Binding an EVE domain with a minibinder

The target is an EVE domain-containing protein from Thermoprotei.

Target sequence: MLGVEELPKYWIITVTEENWQVVKSTNIYGAPETQISRSAHNLIKPGDIIIFYVRKKGSKNLGGKFVGAFKVVSDWYRDDKPLWPDETREGKVKYPWRVKLEPIRLGVADFKELVPKLKFIEKKDRAQAYLVGTPANLRRPISEQDAMTIIESLS

Starting binder sequence: MSRRRERRLARQIRRHAARLARSSPAAREYLRRIGPLPDLSAERYRRFFHALLDVIIEENRRRRQ

Predicted complex (target, then binder):
């Protein structure tokens, strides 16, 4: 298993506040079948780093903030047990594809305050568009420099 | 290809490692023990950086007990 020696990629993943609480408590991220089969999610490999951003819409406390950085420590695996709050409420698995994570740093960093420092946000007056529902955070990794800027800001 | 570009990238990676280690006693001790790493390729500095992340991860695991 020498694939972990490839250069790691850095990913931003946008989640709901409710789903972030599950990631934080379980160190598991889950994706629906459509994201694995049709998007860049299958490009996430062990050794990569995921930074979570909590979407503003529907959030009470953490909306608009980066909340943690994690190393990916497993391949994608399938799990048929409900884990997420909406899965438990509905009694069905919606995010069957999972990866195990290990926390590098937990904390809070305000996205709005980081915008001037982040190179992947080229149009600063449209900063929010780079994170909300954007294929970029599902299909394109960010640079190591931008990732470190975010991770160092988590406090 | 450029030796100058490679050295610049290696310095950047080391700076990031030091900044990240400020909040991790285990990472600071690891950096202290291995000392300066001149003449490393950017690829070797990236491998070093991920070894440092594993030190931080292990420290976090111990704290979760």
């Amino acid at each position: 298993m020498l694939g972990v020696e490839e250069l790691p990629k850095y990913w931003i993943i946008t989640v709901t506040e409710e789903n972030w609480q599950v990631v934080k408590s379980t160190n598991i991220y889950g994706a629906p079948e459509t994201q694995i089969s049709r998007s860049a999610h299958n490009l996430i490999k062990p050794g990569d780093i995921i930074i979570f951003y909590v979407r503003k819409k529907g959030s009470k406390n953490l909306g608009g903030k980066f909340v943690g950085a994690f190393k990916v420590v497993s391949d994608w695996y399938r799990d048929d047990k409900p884990l997420w709050p909406d899965e438990t409420r509905e009694g069905k698995v919606k995010y069957p594809w999972r990866v195990k994570l290990e926390p590098i740093r937990l904390g809070v960093a305000d996205f709005k305050e980081l915008v001037p420092k982040l190179k992947f946000i080229e149009k600063k007056d449209r900063a929010q568009a780079y994170l909300v529902g954007t294929p970029a955070n599902l299909r394109r990794p960010i640079s190591e420099q931008d990732a470190m800027t975010i991770i160092e800001s988590l406090s | 290809m450029s030796r100058r570009r490679e050295r610049r990238l290696a310095r950047q990676i080391r700076r990031h490692a030091a900044r990240l280690a400020r909040s991790s006693p285990a990472a600071r001790e690891y950096l202290r023990r291995i000392g300066p790493l001149p003449d490393l390729s950017a690829e070797r500095y990236r491998r070093f950086f991920h070894a440092l992340l594993d030190v931080i991860i292990e420290e976090n695991r111990r704290r979760r007990q």

All structures and binding outcomes here come from computation, and none has been measured.

Introduce L9E and the result is a predicted improvement in binding. Neither leucine nor glutamate holds a steady target contact from this spot in helix 1, so the effect seems indirect. Binder H16 and H50 gain hydrogen bonds to target Q145 and Y10 respectively, and binder R46 shifts its packing from target L7 to E144. This variant becomes the working design.

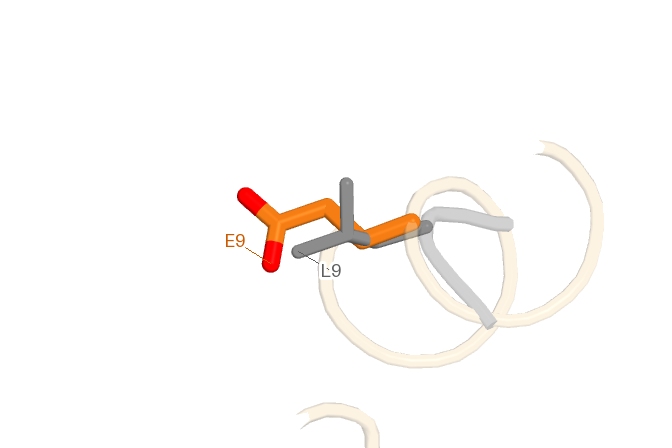
L9E, with the old binder overlaid on the new pose, the old side chain gray and the new orange; target residues, blue in close-ups, are too distant to appear. Only one of the repeated predictions is pictured each time, with dashes for its possible hydrogen bonds; some don't hold up in repeat predictions, and the text doesn't count them.

What L20D and R46E produce together is far weaker predicted binding, with no reliable placement on the target. In helix 1, L20 had rested against target R105 and I151, while R46 in helix 3 formed a salt bridge with target E144. Putting a charge into a packing site and setting acid against acid could both be costly.

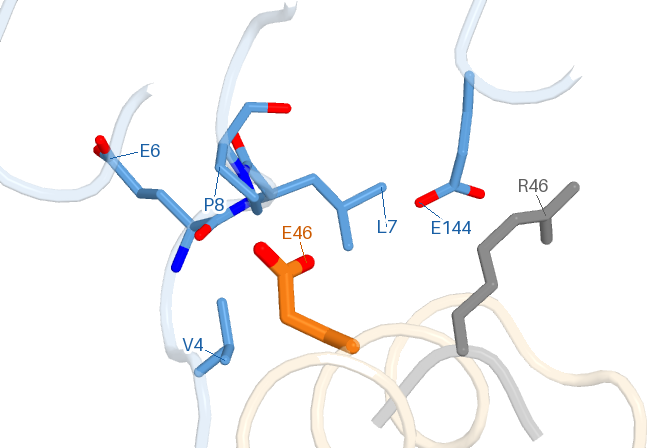
R46E, overlaid on the earlier pose, near target L7, P8 and E144.

For the F48L and H50D variant, the computed verdict is beneficial. Both positions lie in helix 3, but 48 makes no lasting target contact. D50 still touches target P8 and trades histidine's hydrogen bonds with target Y10 and E144 for a salt bridge to K71. Binder R46 loses its own salt bridge but regains target L7, binder H16 reaches target T149, and binder R47 bonds to the backbone of target E5. Neither swap can be credited alone, and both enter the working design.

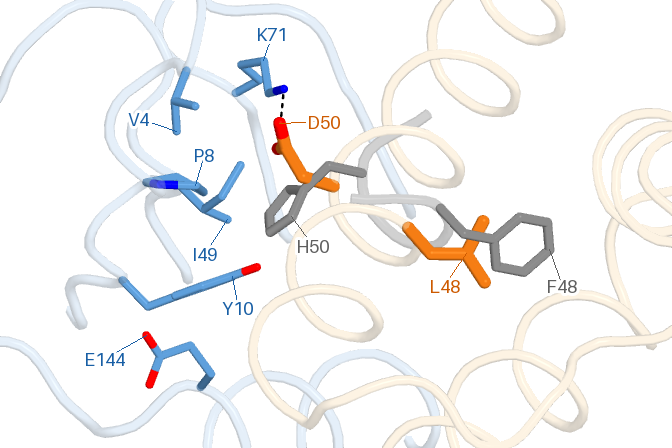
H50D and F48L, with target P8, Y10, K71 and E144.

Once S23D and I57A are in place, the binder is predicted to hold the target far more loosely. In helix 1, D23 turns a hydrogen bond with target R105 into a salt bridge. In helix 3, alanine keeps isoleucine's contact with target K71 but cannot reach E102 or I104, and binder D50 and R61 lose their salt bridges. The missing bulk is a plausible cause.

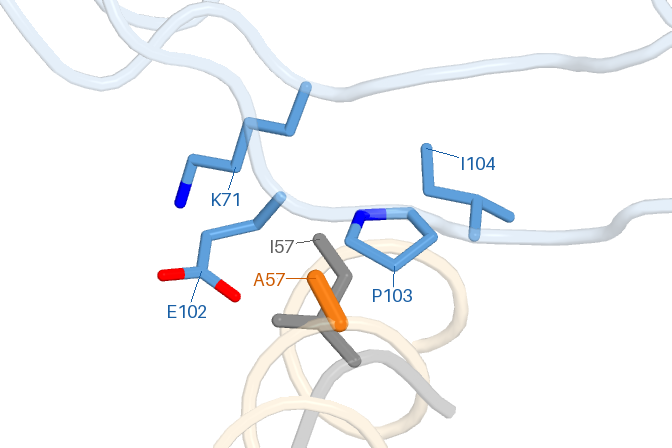
I57A, with target K71, E102 and I104.

With Q12M, I13E, L20A and R47M, the modelled grip loosens sharply and no dependable complex emerges. Binder Q12 had only grazed target Q145, but I13 lay against target M148, L20 against target R105, and R47 bonded to the target backbone. A carboxylate beside methionine looks unfavorable, though the swaps cannot be separated here.

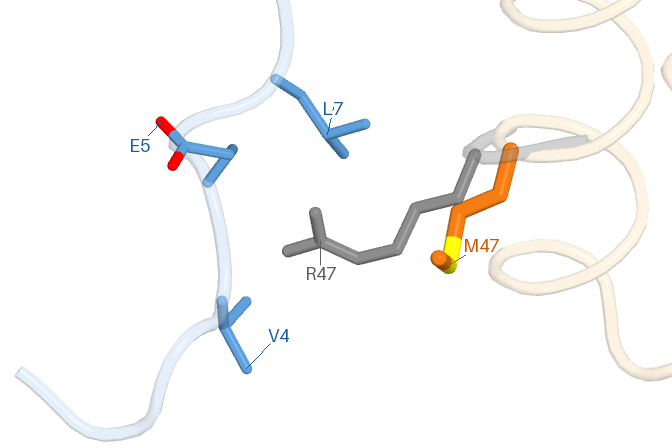
R47M, overlaid on the earlier pose, near target V4, E5 and L7.

The F49P variant is expected to associate far less readily than the working design, and its position on the target becomes uncertain. The phenylalanine ring had leaned on target M148. Proline removes that ring and also lacks the amide hydrogen that a helix uses, so both packing and the shape of helix 3 may suffer.

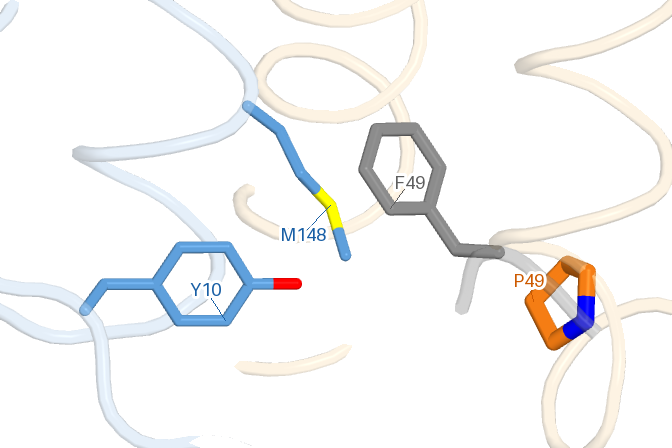
F49P, overlaid on the earlier pose, near target Y10 and M148.

Introduce Q12T, R19A, R47Y and L53D, and predicted binding declines steeply, leaving no convincing bound arrangement. L53 in helix 3 had nestled against target I49 and I104, a hydrophobic patch where aspartate would shed water with little in return. R19A also removes a salt bridge from helix 1 to target E152. Any of the swaps may contribute.

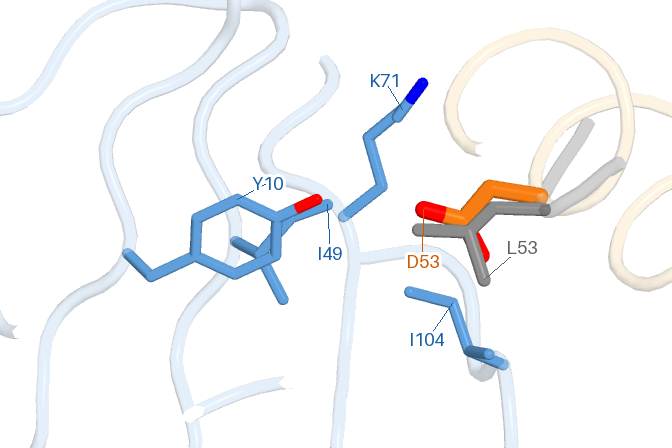
L53D, overlaid on the earlier pose, near target Y10, I49, K71 and I104.

What D50R produces is essentially unaltered binding in the model. Arginine keeps the contact with target P8 and pairs with target E144 instead of K71, while binder R46, R47 and L53 give up some contacts. With partners of either sign in reach, this position apparently accepts either charge. The working design keeps D50.

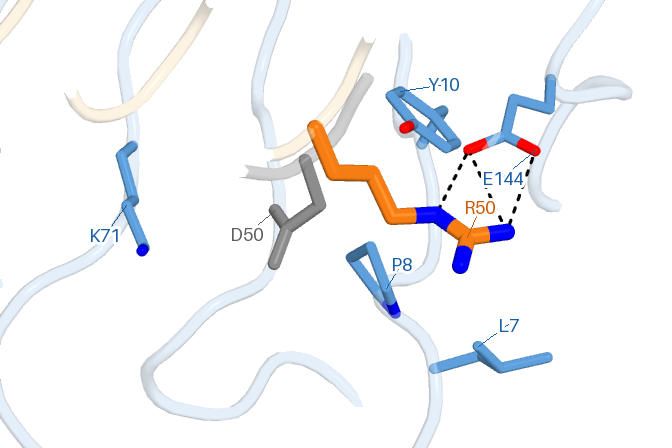
D50R, with target P8, K71 and E144.

For H16Q, R19K, F49I and R64M, the computed verdict is strongly detrimental, and the binder has no clear placement. H16 in helix 1 had hydrogen-bonded to target Q145 and E152 while touching M148 and T149. Binder F49 also met target M148, and binder R19 and R64 paired with target E152 and E102 respectively. Even the mild-looking swaps change shape or reach, and their costs may add up.

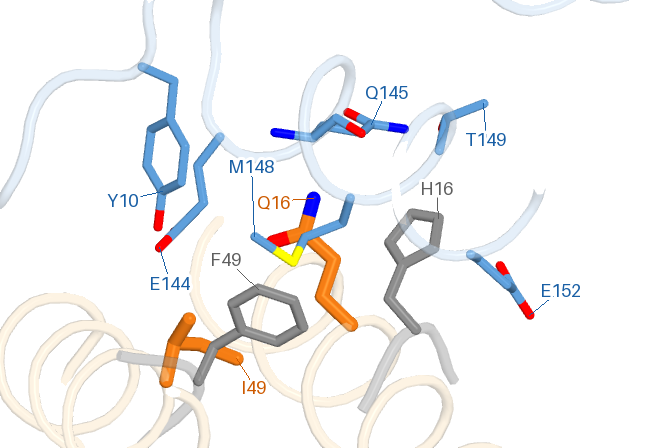
H16Q and F49I, with target Q145, M148, T149 and E152.

Once E9Q and H16F are made, the binder is predicted to bind far more loosely, without a trustworthy docked structure. Binder E9 had merely brushed target Q145, so suspicion falls on position 16. Phenylalanine supplies a ring but none of the nitrogens with which histidine can bond to target Q145 and E152.

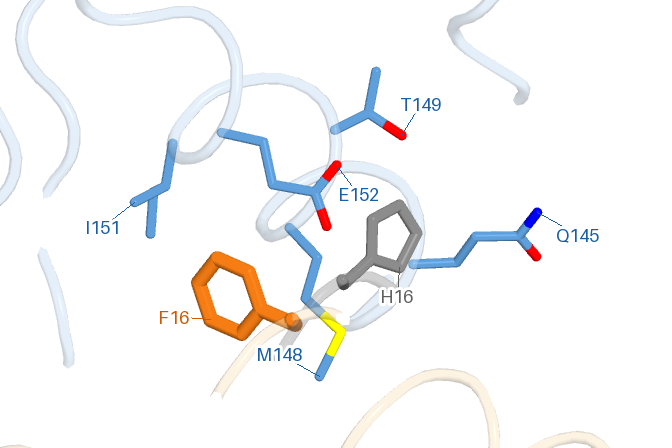
H16F, with target Q145, M148 and E152.

The predicted grip of the I13Y variant loosens greatly. Isoleucine in helix 1 had packed against target M148, whereas tyrosine lies along target E144 and Q145 and hydrogen-bonds to E144. Binder H16 loses target T149, and binder R47 loses its bond to the target backbone. The new polar contact seems poor compensation for the hydrophobic fit.

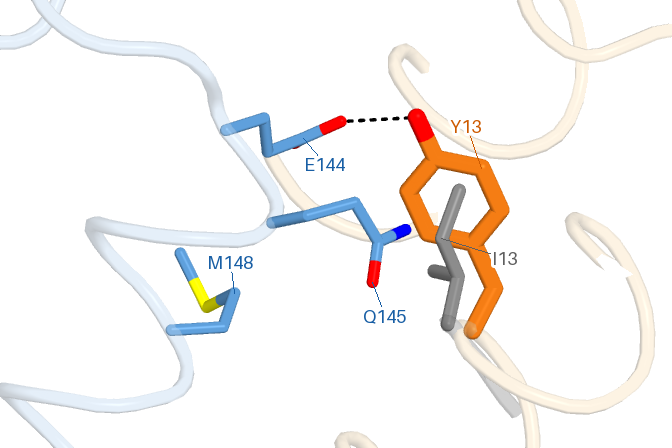
I13Y, with target E144, Q145 and M148.

The R47M variant is expected to associate less readily than the working design. Methionine preserves the packing of this helix 3 position against target L7, but its side chain cannot donate a hydrogen bond to the backbone of target E5. Losing that bond, or the positive charge near an acidic loop, may explain the decline.

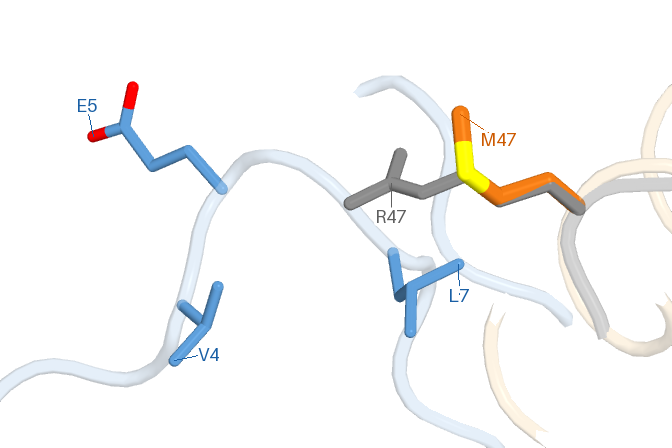
R47M, with target V4, E5 and L7.

Introduce H16Y, L20T, I56L and N60M, and computed binding falls a long way, with no well-defined complex. The swaps alter the histidine's bonding site, binder L20's contact with target R105 and binder I56's contact with target I104. Methionine also cannot reproduce the hydrogen bonds from N60, in helix 3, to the backbone of target P103 and I104. The share of each is unknown.

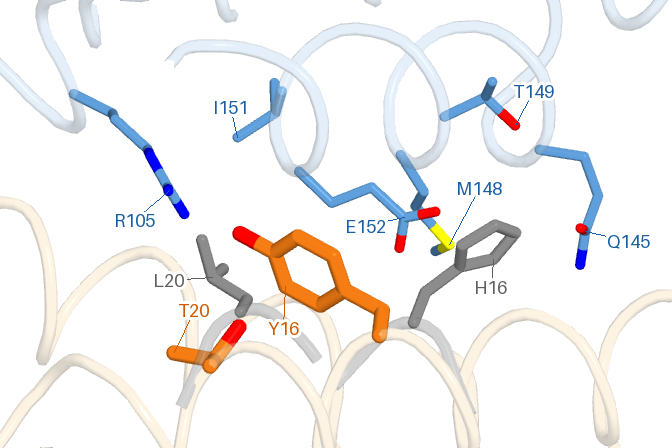
H16Y and L20T, overlaid on the earlier pose, near target R105, Q145, M148 and E152.

What L20V, R47E, F49Y and R61M produce is much weaker predicted binding and an unresolved placement. R47E brings negative charge toward target E5, and R61M removes a salt bridge to target E102. The other swaps reshape side chains that met target R105 and M148, so charge and fit could both be involved.

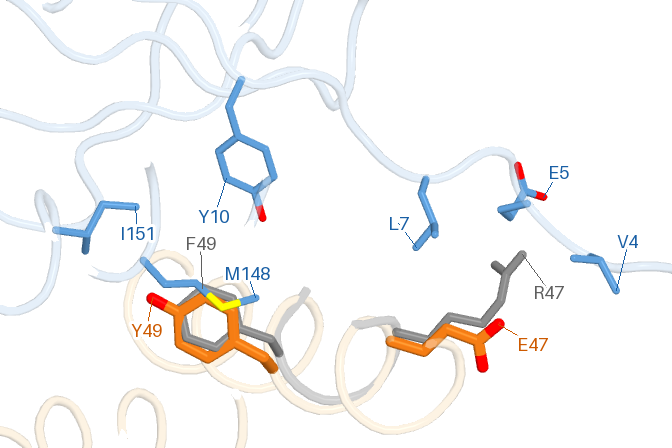
R47E and F49Y, overlaid on the earlier pose, near target E5, L7, Y10 and M148.

For S23D alone, the computed verdict is inconsequential, and the working design keeps serine. Aspartate packs and pairs with target R105 where serine made a hydrogen bond, for no evident gain. This points to I57A as the damaging member of the earlier pair.

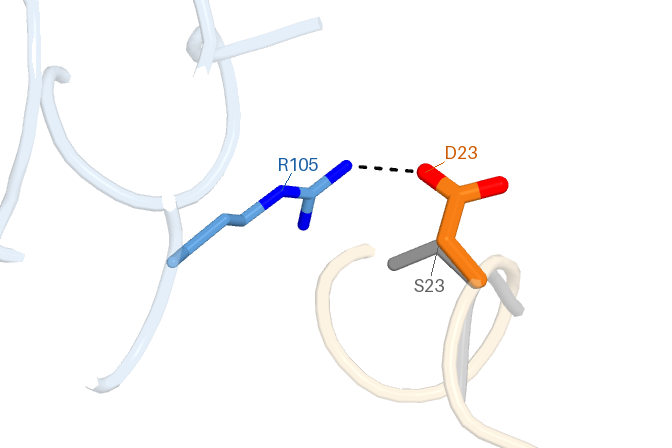
S23D, with target R105.

Once R47Y is in place, the binder is modelled as binding more loosely. Tyrosine retains both the packing against target L7 and the bond to the backbone of target E5, so the contacts do not explain the result. Like methionine, however, it lacks arginine's charge, which may matter beside target E5 and E6.

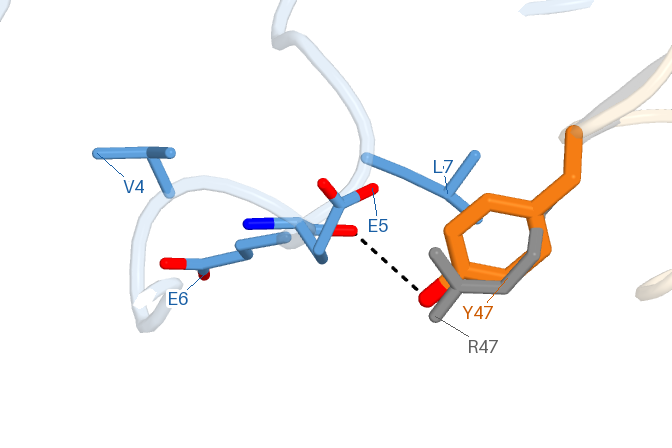
R47Y, with target V4, E5, E6 and L7.

With R19S and I57V, the predicted grip loosens severely. Serine offers target E152 a hydrogen bond in place of a salt bridge, and valine, one carbon smaller than isoleucine, no longer reaches target I104. Binder H16 loses its bond to target Q145 and its packing on E152, and binder D50 loses its salt bridge to target K71. The result echoes I57A, although R19S may share the blame.

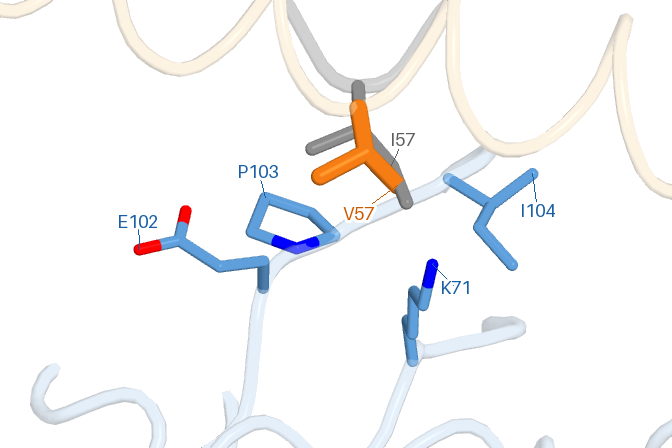
I57V, with target K71, E102 and I104.

The variant carrying S2R, S23D, L40G and D50Y is expected to associate more readily than the working design, and replaces it. Binder loop positions 2 and 40 have no persistent target contact before or after. D23 pairs with target R105, which also gains a hydrogen bond from the backbone of binder L20. Y50 stays against target P8 and exchanges the K71 salt bridge for a hydrogen bond to the backbone of target G47. Tyrosine is a plausible contributor, but no variant isolates it.

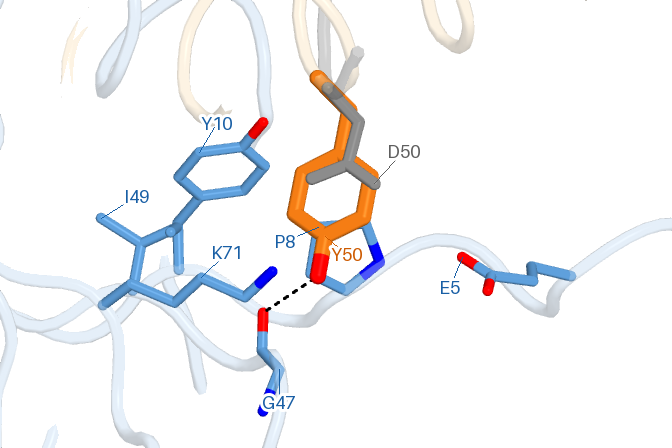
D50Y, with target P8, G47 and K71.

This design is the best overall, with a confidently modelled interface and far better predicted binding than the start. Its net swaps are S2R, L9E, S23D, L40G, F48L and H50Y.

Final binder sequence: MRRRRERREARQIRRHAARLARDSPAAREYLRRIGPLPDGSAERYRRLFYALLDVIIEENRRRRQ

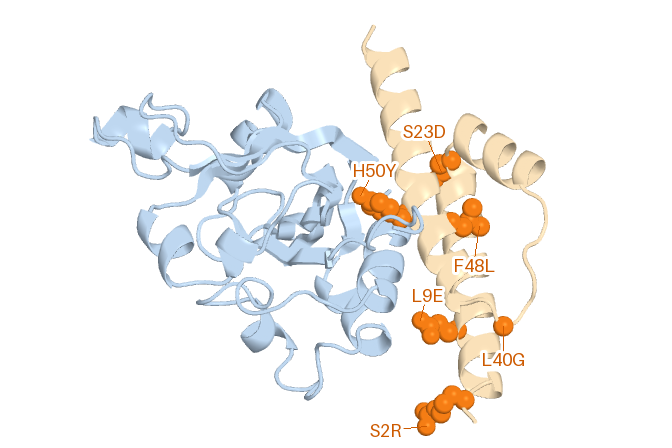
The final complex, with the target pale blue, the binder pale orange and side chains that differ from the start as orange spheres.

The predictions favor a binder that covers the target's hydrophobic patches: I13 and F49 against target M148, and L53, I56 and a full-sized I57 around target I104. Beside these they favor histidine at 16, which both packs and hydrogen-bonds, leucine at 20, and asparagine at 60 for the target backbone. Binder arginines 19, 46, 47, 61 and 64 face acidic parts of the target, while binder D23 and D54 meet target R105 and K71. Single swaps support I13, F49 and R47; the other preferences rest on combined swaps or contacts alone.

Binder position 23 accepts serine or aspartate, and position 50 accepts varied side chains that touch target P8, with tyrosine in the best design. The predictions argue against charging or shrinking the hydrophobic contacts, placing tyrosine at 13 or proline within helix 3, and removing or reversing the positive charges that face the target's glutamates.